Residue changes in a minibinder against a fish lectin domain

The target is an SUEL-type lectin domain-containing protein from Otophysi.

Target sequence: MFTLCISMTVVLNSLTSYDPCNDYVSLDQPWRANNATGLGICDSNFNWNGWYRLLYNGMDIRMTESCVDVNRCGTFYTLWLNGPHPQLEDGVVTRQVCSTPIRVKACPGNYYVYEIVRPIFCNMAYCTEKTTQGRSGSLPSVKR

Starting binder, the first template: QSKLKLLKFEIKGDYVELQIYDEDTGEEFPVPLPRKSMEEKAGLDKELVFEYFKKPYDIAKKKLQ

Predicted structure:
Amino acid sequence: MFTLCISMTVVLNSLTSYDPCNDYVSLDQPWRANNATGLGICDSNFNWNGWYRLLYNGMDIRMTESCVDVNRCGTFYTLWLNGPHPQLEDGVVTRQVCSTPIRVKACPGNYYVYEIVRPIFCNMAYCTEKTTQGRSGSLPSVKR
Amino acid sequence: QSKLKLLKFEIKGDYVELQIYDEDTGEEFPVPLPRKSMEEKAGLDKELVFEYFKKPYDIAKKKLQ
Repeated sequence: MFTLCISMTVVLNSLTSYDPCNDYVSLDQPWRANNATGLGICDSNFNWNGWYRLLYNGMDIRMTESCVDVNRCGTFYTLWLNGPHPQLEDGVVTRQVCSTPIRVKACPGNYYVYEIVRPIFCNMAYCTEKTTQGRSGSLPSVKR
Repeated sequence: QSKLKLLKFEIKGDYVELQIYDEDTGEEFPVPLPRKSMEEKAGLDKELVFEYFKKPYDIAKKKLQ
């Protein structure tokens, strides 16, 4: 087996083939919801490494796009996405969480992945929306 | 308790952003706080918002252990 050194020489078969939509860790943490009262959760105690998909009881959910009051999201100091989530065609985008940039990508199947940055101090955590039920899912049987 | 300095106070739409320097740790960092909450609790006054920030921050530092 030939082992090619992946160098500055462009090897087209490995260039930009990485897709975080296929390489992430799922986090199912309902306490992150923007209506969940604080429990003193500290995201700075988690070793954030790579890309994450956020779930709420098995359902895809996204970060909150607007300011969240203190003492929510399982913490006191709340963090939210300062801007809209990207569209599929946008690829990986950078968005601000306060003044801290993170990367976000929209994935086929109506979910998002985030390259999370560790918060600077404890009692701080990233917030999610309460639920995305019905965004792209099946509708229940209507009234009868 | 902590020796904190408020380096900057900025209203950014629906939140305010404080730039904080902690003299004890040597760290400088931004803190977002909800504008509506700061209007209600501190009148959006720079000094009162800063005081509102300090207590929970000091508690969080002690919990870090």

Nobody has made or tested any binder described here; the structures and the effects on binding are all computed predictions.

Q: I'm planning to introduce F29Y + L64F into the template. What happens to binding?

A: Binding is predicted to decrease, so the template stays as it is. Phe29, on the binder's third strand, lies against the target's Ile120 and Phe121, and Leu64, in the C-terminal loop, touches the target's Cys122. With both changes, neither new side chain is placed reliably. Tyr29 brings a polar hydroxyl to a greasy patch, which may hurt, but the two changes can't be separated.

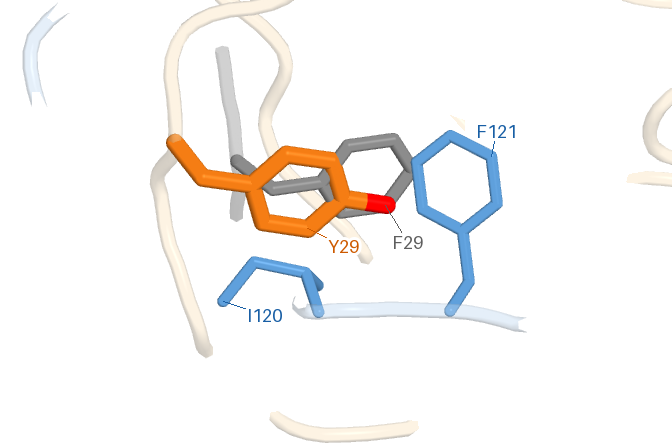
F29Y beside the target's Ile120 and Phe121, with the old side chain in gray, the new one in orange and the target's residues in blue. These views use one predicted model apiece and draw its polar contacts as dashes; only those that persist from model to model count as bonds in the text.

Q: Relative to the template, would P32K + Y57T be expected to raise or lower binding to the target?

A: Lower it, most likely, and the template is kept. Pro32, on the third strand, nestles against the target's Leu79, Trp80 and Cys98. Tyr57, in the loop after the second helix, touches the target's Phe121 and hydrogen-bonds to Tyr77 through its backbone. The model gives no dependable position for either replacement. A charged lysine is probably a poor match for that largely nonpolar pocket, though Y57T may share the blame.

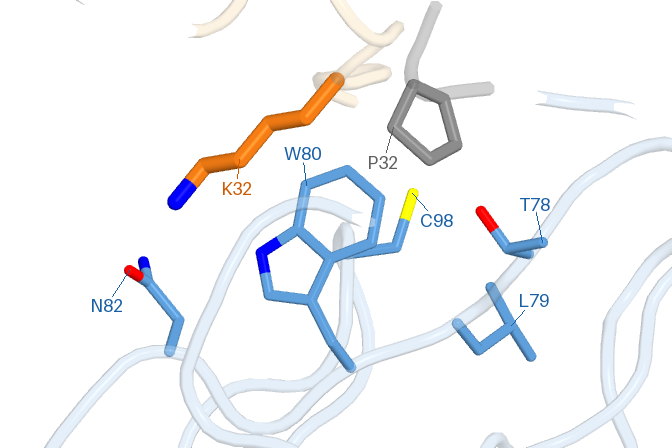
P32K near the target's Leu79, Trp80 and Cys98.

Q: What consequence does F53Y + A60V have for the binding of the binder to the target?

A: Binding is predicted to become weaker, and the template doesn't change. Phe53, on the second helix, packs against the target's Tyr77 and hydrogen-bonds to it through its backbone. Ala60, in the C-terminal loop, sits by the target's Cys122 and Asn123. Neither set of contacts can be confirmed for the new residues. Both changes are modest, and the contacts don't show which one matters.

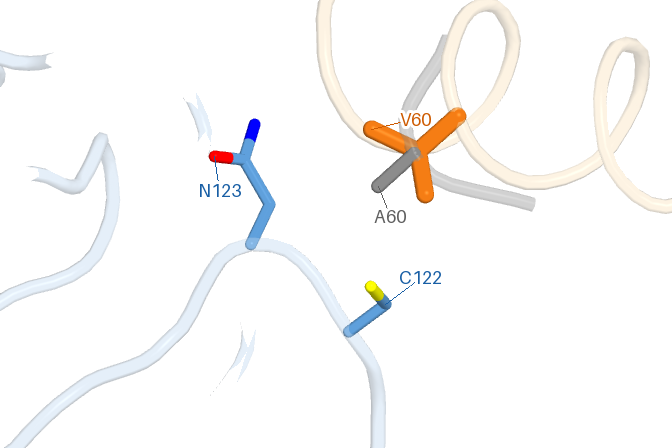
A60V near the target's Cys122 and Asn123, with the variant laid onto the earlier design's pose.

Q: I'm planning to introduce Y57W on its own. What happens to binding?

A: Binding is predicted to decrease, and the template remains in place. Tyr57 has its backbone hydrogen bond to the target's Tyr77 and its ring against the target's Phe121. Trp57 is aromatic too, yet its modelled placement can't be relied on. The larger ring may simply not fit here.

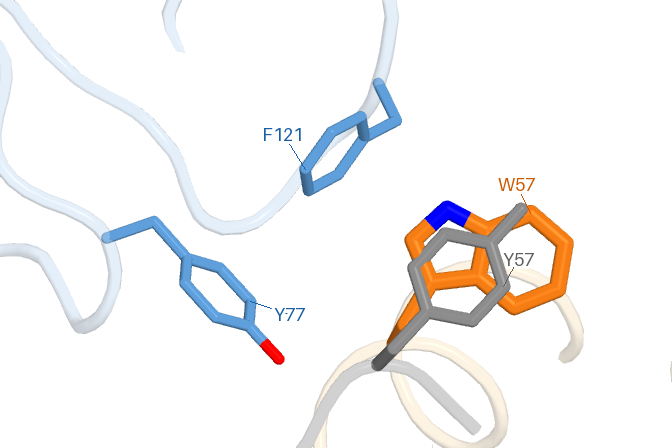
Y57W near the target's Tyr77 and Phe121.

Q: Relative to the template, would A60L be expected to raise or lower binding?

A: Lower it, most likely, so the template carries on unchanged. The small Ala60 rests by the target's Cys122 and Asn123, while Leu60 has no well-defined place in the model. Leucine adds nonpolar bulk, but the contacts don't explain why that should cost binding.

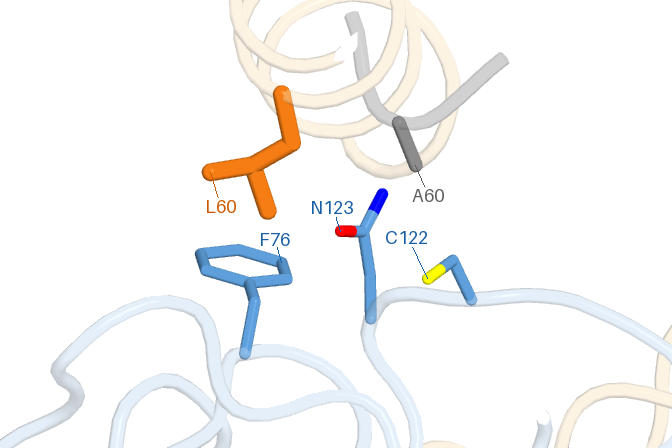
A60L near the target's Phe76, Cys122 and Asn123.

Q: What consequence does S37E have for the binding of the binder to the target?

A: Binding is predicted to become weaker, and the template stands. Ser37, at the first helix, hydrogen-bonds to the target's Asp69. Glu37 has no settled pose. The likely reason is charge: glutamate and aspartate are both negative and should repel each other.

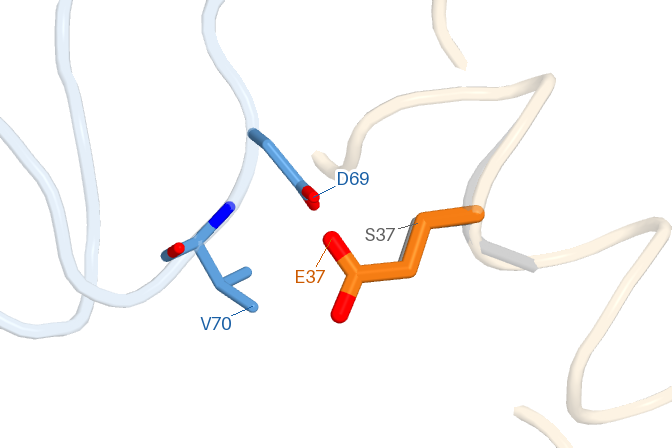
S37E near the target's Asp69 and Val70, with the variant laid onto the earlier design's pose.

Q: I'm planning to introduce F29V + A60F. What happens to binding?

A: Binding is predicted to decrease, and the template is retained. Phe29 covers the target's Ile120 and Phe121; Ala60 adjoins the target's Cys122 and Asn123. Neither Val29 nor Phe60 is modelled with confidence. Both are nonpolar, so loss of greasy character is no explanation, and the contacts offer no other.

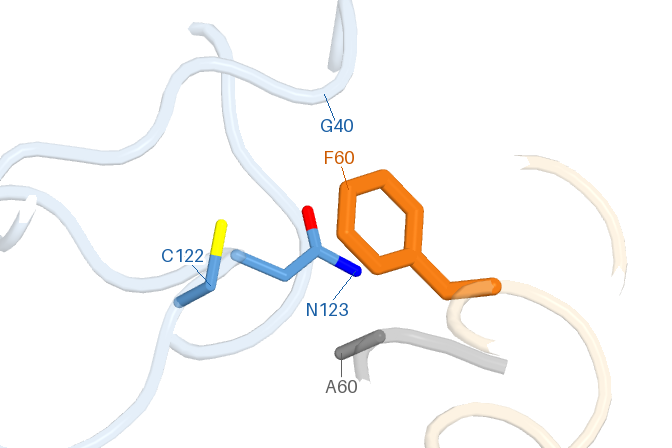
A60F near the target's Gly40, Cys122 and Asn123.

Q: Relative to the template, would F29M + A60G be expected to raise or lower binding?

A: Neither; it would likely leave binding about the same, and the template is not replaced. Met29 still lies on the target's Ile120 and Phe121, as Phe29 does. Gly60 hardly reaches Cys122 and Asn123. Elsewhere, the binder's Asp14 loses a hydrogen bond to the backbone of the target's Cys67, and Val31 loses its contact with Tyr77. Methionine is also large and nonpolar, which may be why it can stand in for phenylalanine.

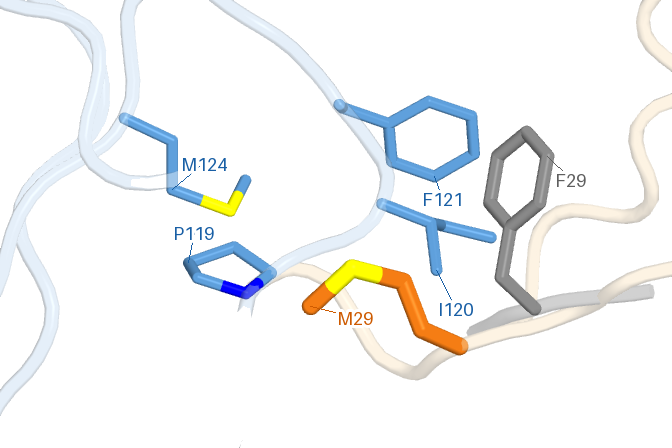
F29M near the target's Ile120, Phe121 and Met124.

Q: What consequence does S37K + A60K have for the binding of the binder to the target?

A: Binding is predicted to become far stronger, and this candidate becomes the template. Ser37 has only a hydrogen bond to the target's Asp69; Lys37 forms a salt bridge with it and also touches Val70. Lys60 keeps the contact with Asn123 but not the one with Cys122. The pairing of opposite charges at Asp69 is a plausible source of the gain, though A60K arrives with it and its share is unknown.

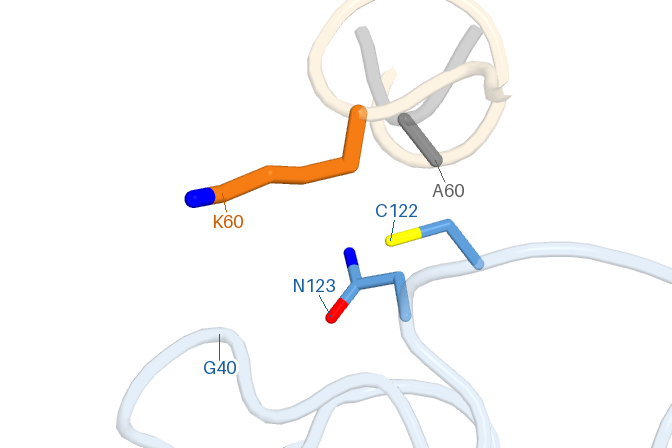
A60K near the target's Gly40, Cys122 and Asn123.

Q: I'm planning to introduce F53L + P56F into the new template. What happens to binding?

A: Binding is predicted to decrease by a wide margin, so the template with Lys37 and Lys60 stays. Phe53 packs on the target's Tyr77 and bonds to it through its backbone, while Pro56, in the following loop, touches the target's Phe76 and Tyr77. Both replacements lack a trustworthy position. Leu53 gives up an aromatic ring beside Tyr77, which may matter, but P56F could be equally responsible.

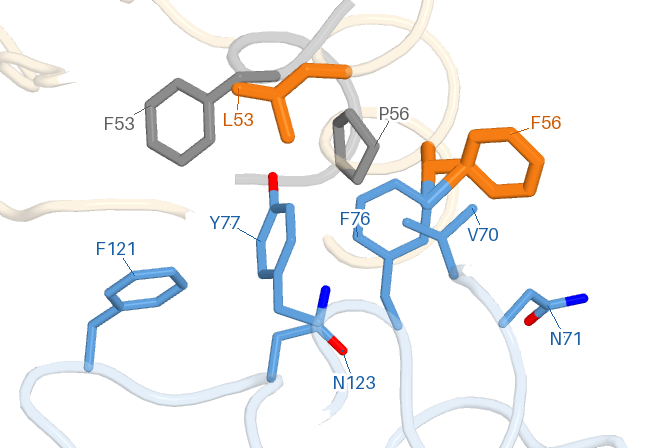
F53L and P56F near the target's Phe76, Tyr77 and Phe121.

Q: Relative to the template, would F29A be expected to raise or lower binding?

A: Raise it, most likely, and F29A joins the template. Ala29 still touches the target's Ile120 and Phe121. Around it, the binder's Lys12 gains a hydrogen bond to Ser99, Ile20 meets Phe121 and Glu27 meets Ile120. In exchange, Val31 loses Tyr77 and Lys37 loses Val70. A smaller side chain may leave room for its neighbors to approach the target.

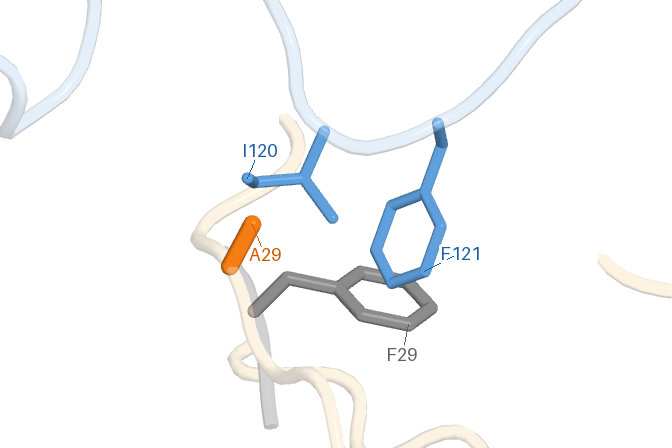
F29A near the target's Ile120 and Phe121.

Q: What consequence does P32T have for the binding of the binder to the target?

A: Binding is predicted to become far weaker, and the template is left alone. Pro32 fits against the target's Leu79, Trp80 and Cys98; Thr32 has no reliable pose there. This time the change stands alone, so the loss belongs to position 32. Threonine's polar hydroxyl may suit this mostly nonpolar surface badly.

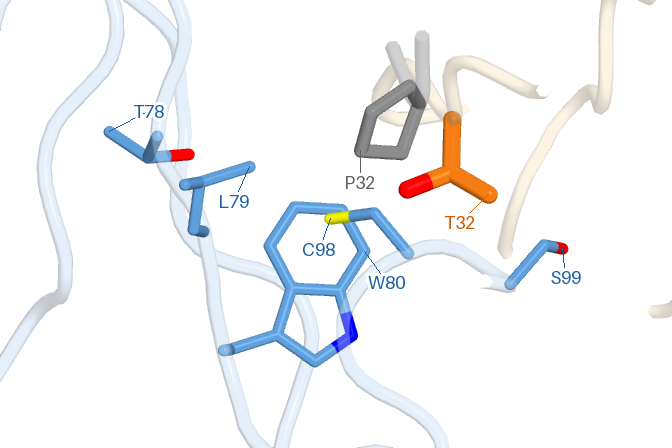
P32T near the target's Leu79, Trp80 and Cys98.

Q: I'm planning to introduce K37R. What happens to binding?

A: Binding is predicted to stay about where it is, and the template keeps Lys37. Arg37 makes the same salt bridge with the target's Asp69. The binder's Tyr57 loses its packing on Tyr77, with no clear effect. Since both side chains are positive, either can probably satisfy Asp69.

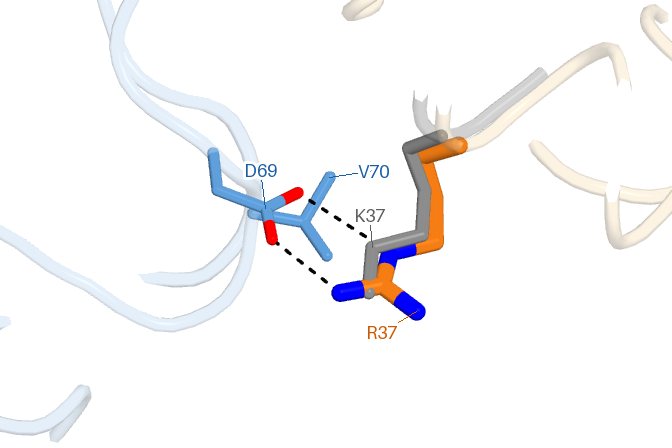
K37R near the target's Asp69 and Val70.

Q: Relative to the template, would Y57H be expected to raise or lower binding?

A: Raise it, most likely, and Y57H is carried forward. Tyr57 packs on the target's Tyr77 and Phe121 and has a backbone hydrogen bond to Tyr77. His57 packs on Phe76 and Tyr77 and hydrogen-bonds to Tyr77 through its side chain. The whole pose shifts: the binder's Tyr52 gains a backbone hydrogen bond to Tyr77, Phe53 reaches Phe121 and Lys37 touches Val70 again. Ala29 loses Phe121, Pro56 loses Phe76, and Lys60 loses a hydrogen bond to the backbone of Gly40. Histidine is both aromatic and polar, which may suit a tyrosine neighbor.

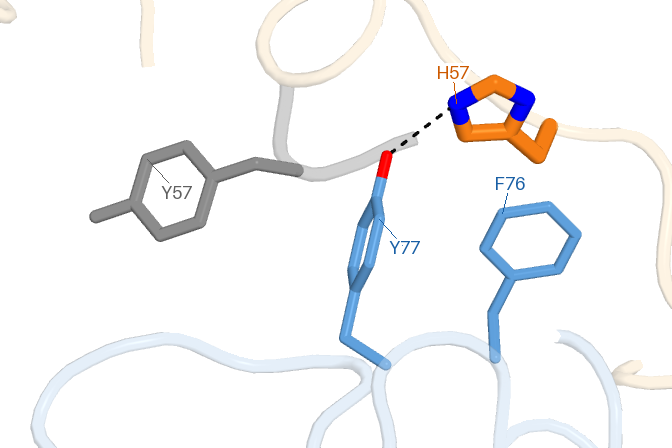
Y57H near the target's Phe76 and Tyr77, with the old binder laid onto the new pose.

Q: What consequence does E27M + F53M have for the binding of the binder to the target?

A: Binding is predicted to become far weaker, and the template is unchanged. Glu27, on the third strand, has a salt bridge with the target's Arg118 and touches Ile120; Met27 keeps only the latter. Met53 keeps its backbone bond to Tyr77 and its packing there, but loses Phe121. The pose shifts, and His57 loses its hydrogen bond to Tyr77. Losing the charge pair with Arg118 is a likely cost, but F53M can't be cleared.

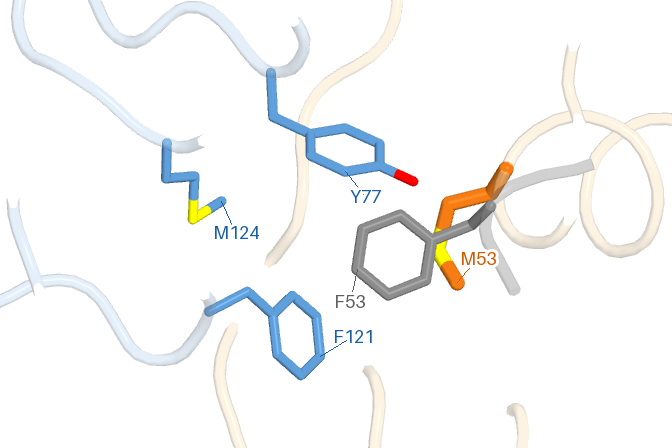
F53M near the target's Tyr77, Phe121 and Met124.

Q: I'm planning to introduce E17V + F53V. What happens to binding?

A: Binding is predicted to decrease greatly, and the template holds. Glu17, on the second strand, touches the target's Cys98 and hydrogen-bonds to Ser99; Phe53 packs on Tyr77 and Phe121. Neither valine is placed with confidence. Valine can't make a side-chain hydrogen bond to Ser99, and it has no aromatic ring for position 53, so either change may contribute.

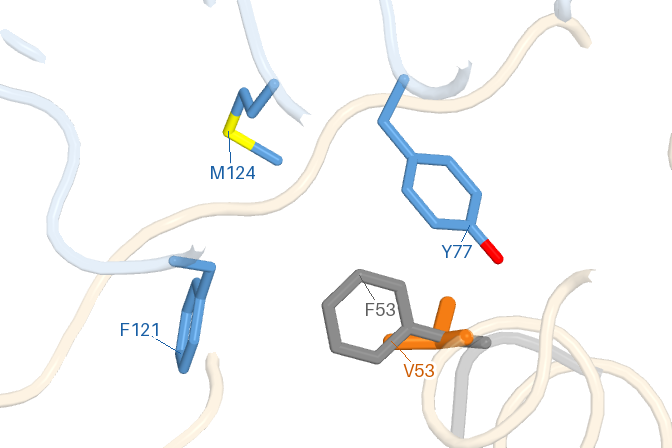
F53V near the target's Tyr77, Phe121 and Met124, with the variant laid onto the earlier design's pose.

The best candidate overall is therefore the last template, which carries F29A + S37K + Y57H + A60K and is predicted to bind far better than the starting binder.

Final binder: QSKLKLLKFEIKGDYVELQIYDEDTGEEAPVPLPRKKMEEKAGLDKELVFEYFKKPHDIKKKKLQ

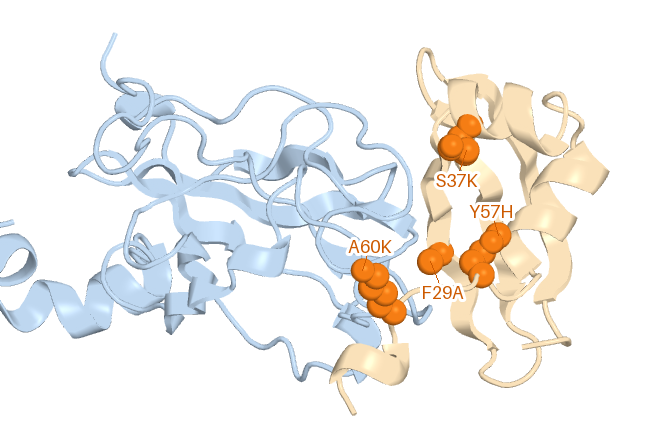
The whole final complex, with the target in pale blue, the binder in pale orange and the side chains that differ from the start as orange spheres.

What does this target want from a binder? The predictions favor a positive side chain at position 37, facing the target's Asp69: lysine and arginine come out about equal, and glutamate does worse. They favor proline at 32, against Leu79, Trp80 and Cys98, where threonine alone is very costly and lysine fares poorly in a pair. At 57, by Phe76 and Tyr77, histidine beats tyrosine, and tryptophan is best avoided.

Position 29, near Ile120, does well with small alanine; tyrosine and valine there were tried only alongside other changes. Phenylalanine at 53, against Tyr77 and Phe121, looks worth keeping, since every candidate that replaces it is predicted to be weaker, though always with a second change present. The same doubt applies to Glu27, which pairs with Arg118, and Glu17, which bonds to Ser99: keeping both is the safer choice. Position 60 is the least settled. Leucine alone is unfavorable, while lysine arrived together with S37K and shows no clear contact in the final model.